The target is small ribosomal subunit protein uS3 from Xanthomonas oryzae pv. oryzae.

Target sequence: MGHKVHPTGIRLGISKDWNSKWYANKGDFAAYLAADLKVREMLRKKLAQAGVSKILIERPAKTARVTIHTARPGVVIGKRGEDIEKLRKEVSELMGVPAHINVTEVRKPELDAQLVAESIAQQLERRIMFRRAMKRSVGNAMRLGALGIKVNVAGRLNGAEIARSEWYREGRVPLHTLRADIDYGFAEASTTYGIIGIKVWIYKGEVFDFSQVGQEKQDDSPRNDRNDRGDRGDRPSRPAREAR

Starting minibinder: DEVERKFEELERKVEELLERPLNEETKLEVLELLEEATDVYMELRAEGKEEQLAIARKIISILQQMYNYLRHQ

All structures and binding changes here are computed predictions, not laboratory measurements.

## Trial 1

The short version for E24Q/Q64H/Y67R: binding is predicted to be much worse. Binder position 67 trades a hydrogen bond to the target's I182 backbone for a salt bridge with its D183, while positions 24 and 64 stay peripheral. The binder shifts, and its R71 also loses a bond to that backbone, a possible cause. The starting sequence remains the working design.

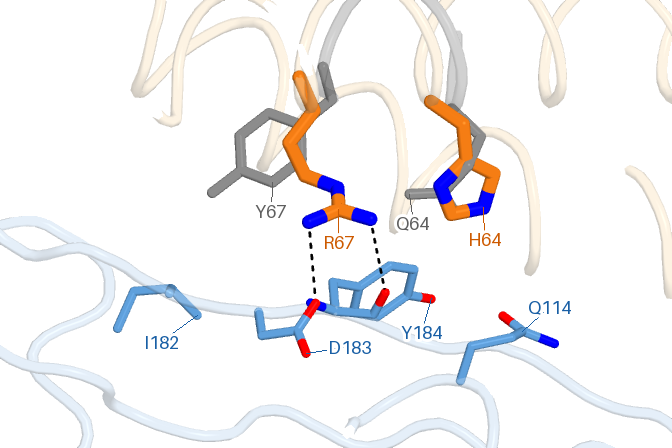
Y67R and Q64H near target Q114, I182, D183 and Y184, with old side chains gray, new ones orange and target residues blue. Here and below, any dashes link polar atoms that lie close in one sampled model; a bond that most other predictions lack is treated as absent in the text.

## Trial 2

As far as predicted binding goes, L28I/T38S is beneficial. Binder I28 keeps target H176 and L178 but leaves T177. The smaller S38 preserves the hydrogen bond to target Y184 and adds contact with K199. Binder I60 now reaches target F186, suggesting better seating, though neither mutation can be credited alone. Both enter the working design.

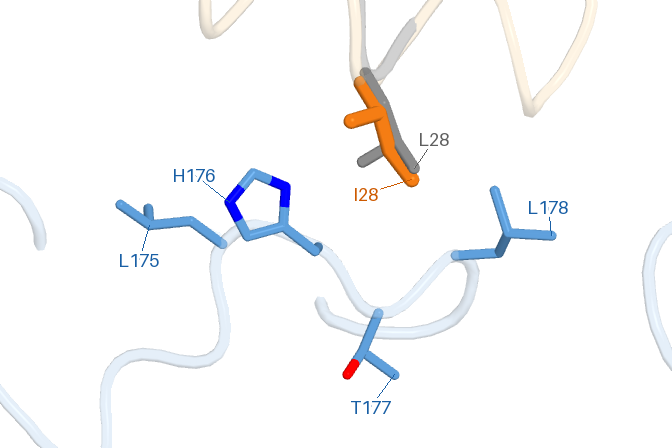
L28I beside target H176, T177 and L178.

## Trial 3

Modelled binding after L18M/L34I is weaker. Binder L18 lies against two target tryptophans, W18 and W22; methionine exchanges W18 for F29. Binder position 34 still meets target Y184, so the altered aromatic packing is a plausible cause. Neither mutation is kept.

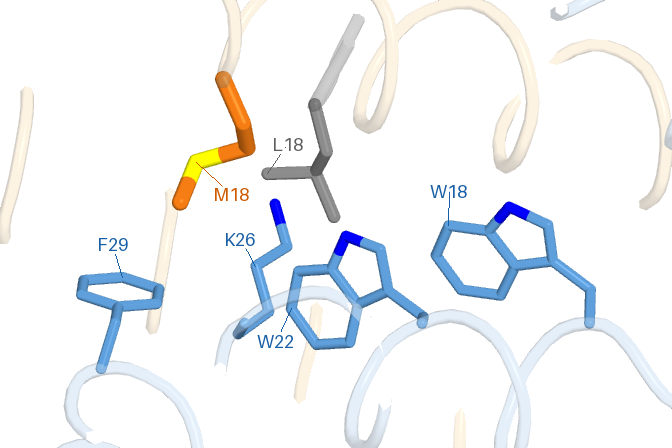
L18M among target W18, W22 and F29.

## Trial 4

With N68D/R71M, the binder is expected to bind far less avidly. Its R71 forms salt bridges with target D181 and D183 and a hydrogen bond to the I182 backbone, none of which methionine can supply. A new bridge from binder D68 to target R40 apparently cannot compensate, and the pair is dropped.

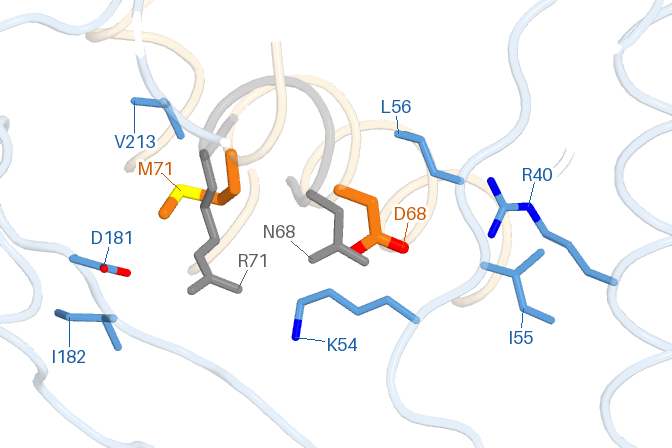
R71M and N68D with target R40, K54, D181 and I182.

## Trial 5

If the binder undergoes L18Q/L31I/Q65L, its complex is predicted to form much less readily. Binder position 18 loses target W18, position 31 leaves target Y184 for L175, and nonpolar L65 cannot keep the hydrogen bond to target R40. Any of these losses could matter. The working design stands.

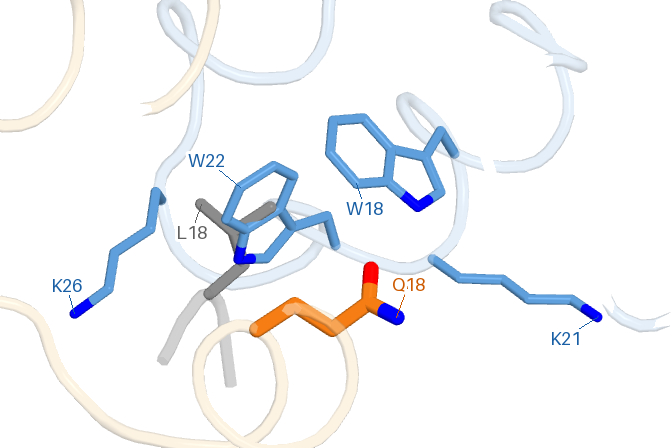
L18Q near target W18, W22 and K26.

## Trial 6

The D39Q/I55M/I62V form grips the target far less tightly in the model. Neutralizing binder D39 removes a salt bridge with target K199, and M55 loses touch with target R11. The shorter V62 retains only L33 of the target's hydrophobic W18, L33 and L37 patch. Lost charge pairing and packing probably both contribute, and the set is discarded.

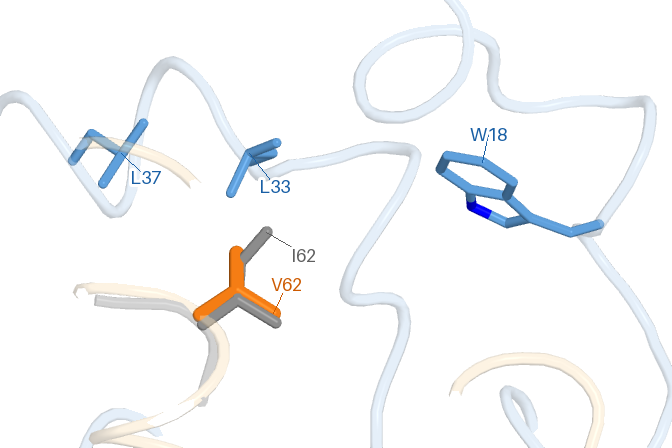
I62V facing target W18, L33 and L37.

## Trial 7

The short version for M42I/M66Q: likely no change in computed binding. Binder I42 still covers target F186, I195 and G197, suggesting that another hydrophobic side chain can serve here, while Q66 picks up target W22. Neither is carried forward.

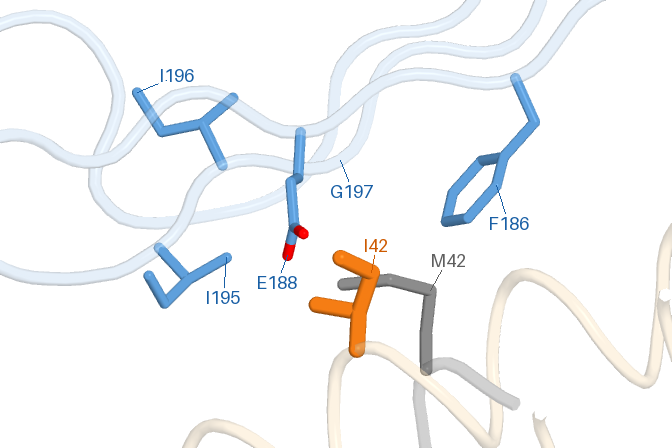
M42I against target F186, I195 and G197.

## Trial 8

For predicted binding, L31F/L34I/R71Y is severely detrimental. The variant cannot be placed reliably, so its contacts are unknown. Tyrosine lacks the charge that pairs binder R71 with target D181 and D183, and phenylalanine may fit poorly beside target Y184. All three are set aside.

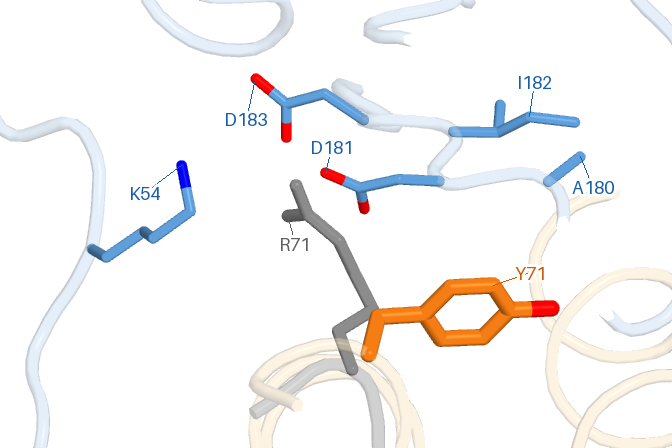
R71Y overlaid on the working design's pose, near target D181, I182 and D183.

## Trial 9

Binding after L18N/E35R is predicted to be far weaker, again without a trustworthy placement. In the working design, which stays, L18 touches the target's tryptophans and E35 pairs with target K199. Asparagine would offer less hydrophobic surface, and arginine would put a positive charge beside that lysine.

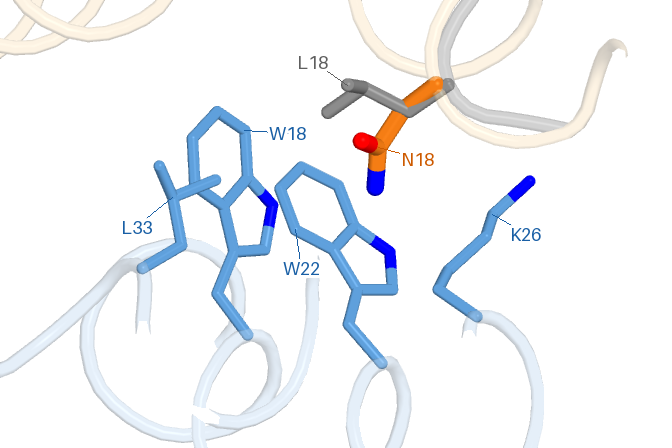
L18N overlaid on the working design's pose, near target W18 and W22.

## Trial 10

With L31F/S61E, the modelled binder binds much less avidly. Like isoleucine earlier, binder F31 leaves target Y184 for L175, while E61 only grazes target L37. The binder moves, and its I28 and E32 lose target H176, perhaps because the ring unseats their helix. The pair is not retained.

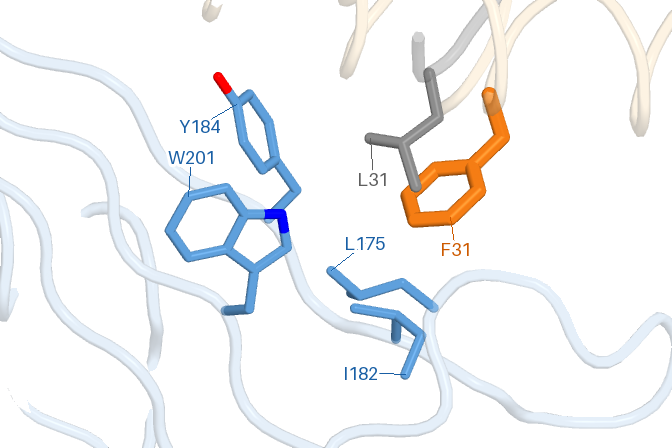
L31F amid target L175, I182, Y184 and W201.

## Trial 11

After E24I/E35D/S61E, the complex is expected to form more readily. The shorter binder D35 keeps the salt bridge to target K199 and contact with W201. Binder I24 removes a negative charge near target D209, and E61 now pairs with target R44. Better charge matching may explain the gain, and all three join the working design. Since S61E appears here too, L31F looks the likelier culprit in trial 10.

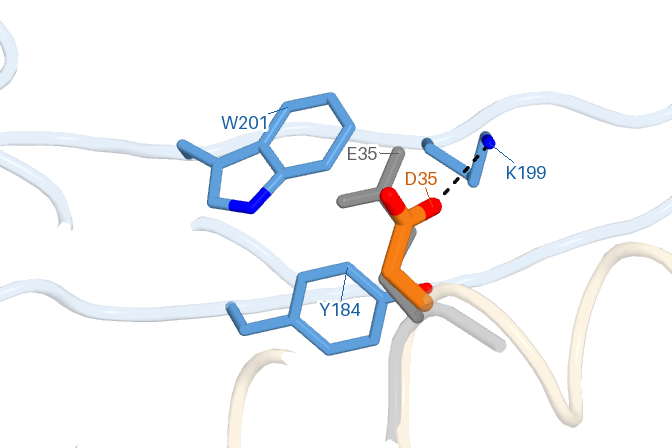
E35D beside target Y184, K199 and W201.

## Trial 12

The L31Y/R45G form has a far looser predicted grip. Binder Y31 makes hydrogen bonds to target L175 and H176 but gives up Y184 and W201. Glycine at binder position 45 forfeits a salt bridge to target E188 and packing against I195. The new bonds seem insufficient to cover these losses, so the working design is unchanged.

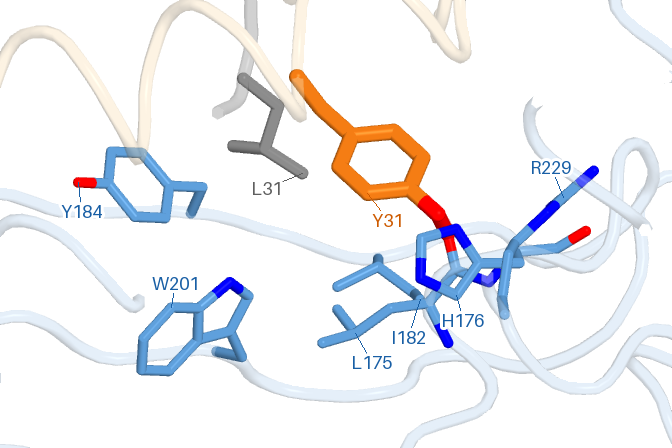
L31Y with target L175, H176, Y184 and W201.

## Trial 13

The short version for I28Y/E61Y: worse predicted binding. Binder Y28 holds target L178 but loses H176, and Y61 replaces the salt bridge to target R44 with packing on L37. As the binder shifts, its K27 and I60 lose contacts too, so the bulky rings may disturb its seating. Neither is adopted.

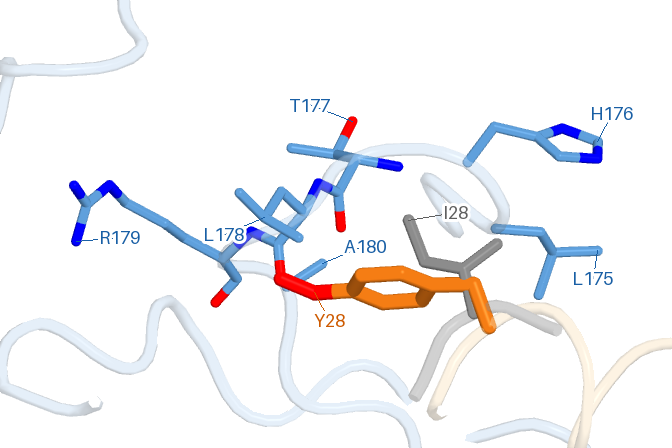
I28Y along the target segment from L175 to A180.

## Trial 14

As far as computed binding goes, T26I/L53A is beneficial. Neither position has a lasting target contact before or after, so direct contacts do not explain this. The effect may be indirect: the binder resettles, its K27 meeting target L178 and its R57 pairing with target E188, while its E61 loses the bridge to target R44. Both mutations enter the working design.

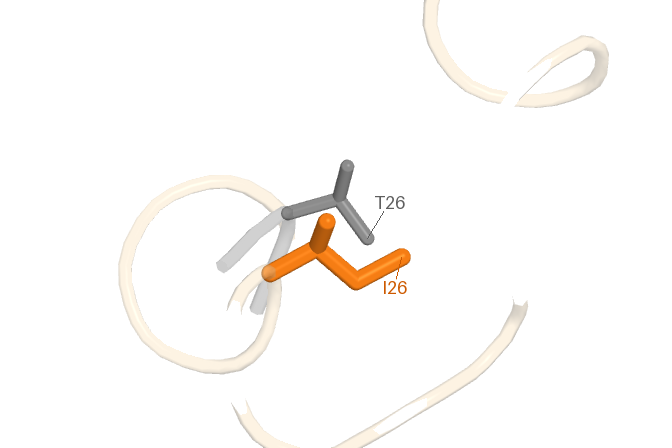
T26I, with no target residue close enough to draw.

## Trial 15

Predicted binding after E15M/E61D/Y67M is about the same. Binder M15 gains packing against target R11 and L12, and D61 pairs with target R44, but M67 loses the hydrogen bond to the target's I182 backbone. Gains and losses may cancel, and that bond appears dispensable in this setting. These mutations are left out.

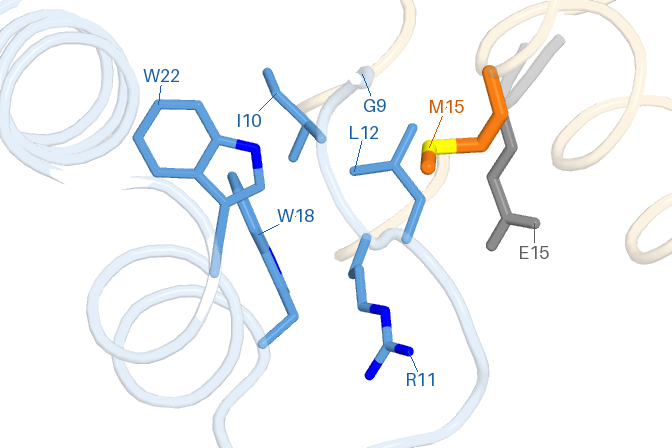
E15M near target R11, L12 and W18.

## The final design

The best design comes from trial 14. It carries E24I/T26I/L28I/E35D/T38S/L53A/S61E and is predicted to bind far better than the start, with a confidently modelled interface.

Final sequence: DEVERKFEELERKVEELLERPLNIEIKIEVLELLDEASDVYMELRAEGKEEQAAIARKIIEILQQMYNYLRHQ

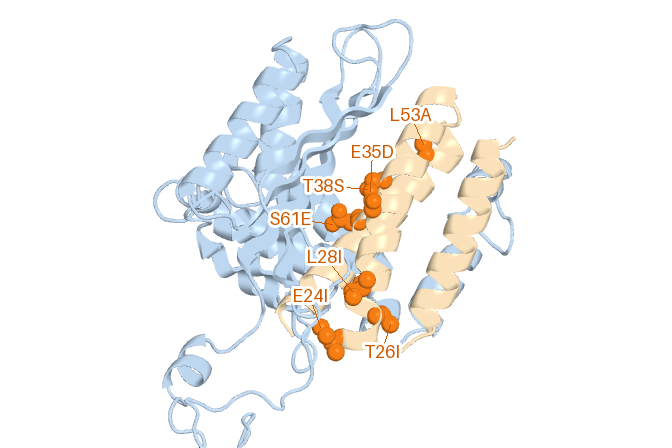
The final complex, with the target pale blue, the binder pale orange and side chains that differ from the start as orange spheres.

## What this target wants

Every trial combines mutations, so preferences at single positions are inferences. On the binder's second helix, the predictions favor aliphatic side chains: I28 against the target's H176 to L178 loop, L31 against its Y184, and methionine or isoleucine at 42 against its F186 and I195. A small hydroxyl side chain at 38 bonds to target Y184. On the flanking helices, binder L18 and I62 cover the hydrophobic patch around target W22, L33 and L37.

The predictions also favor complementary charges: acids at binder positions 35 and 39 for target K199, arginine at 45 for target E188, and arginine at 71 for target D181 and D183. They argue against removing or reversing those charges, replacing the binder's L18, shortening its I62, or putting aromatic rings at its positions 28 and 31. Positions outside the interface, such as binder 26 and 53, also deserve attention, since they may influence how the helices settle on the target.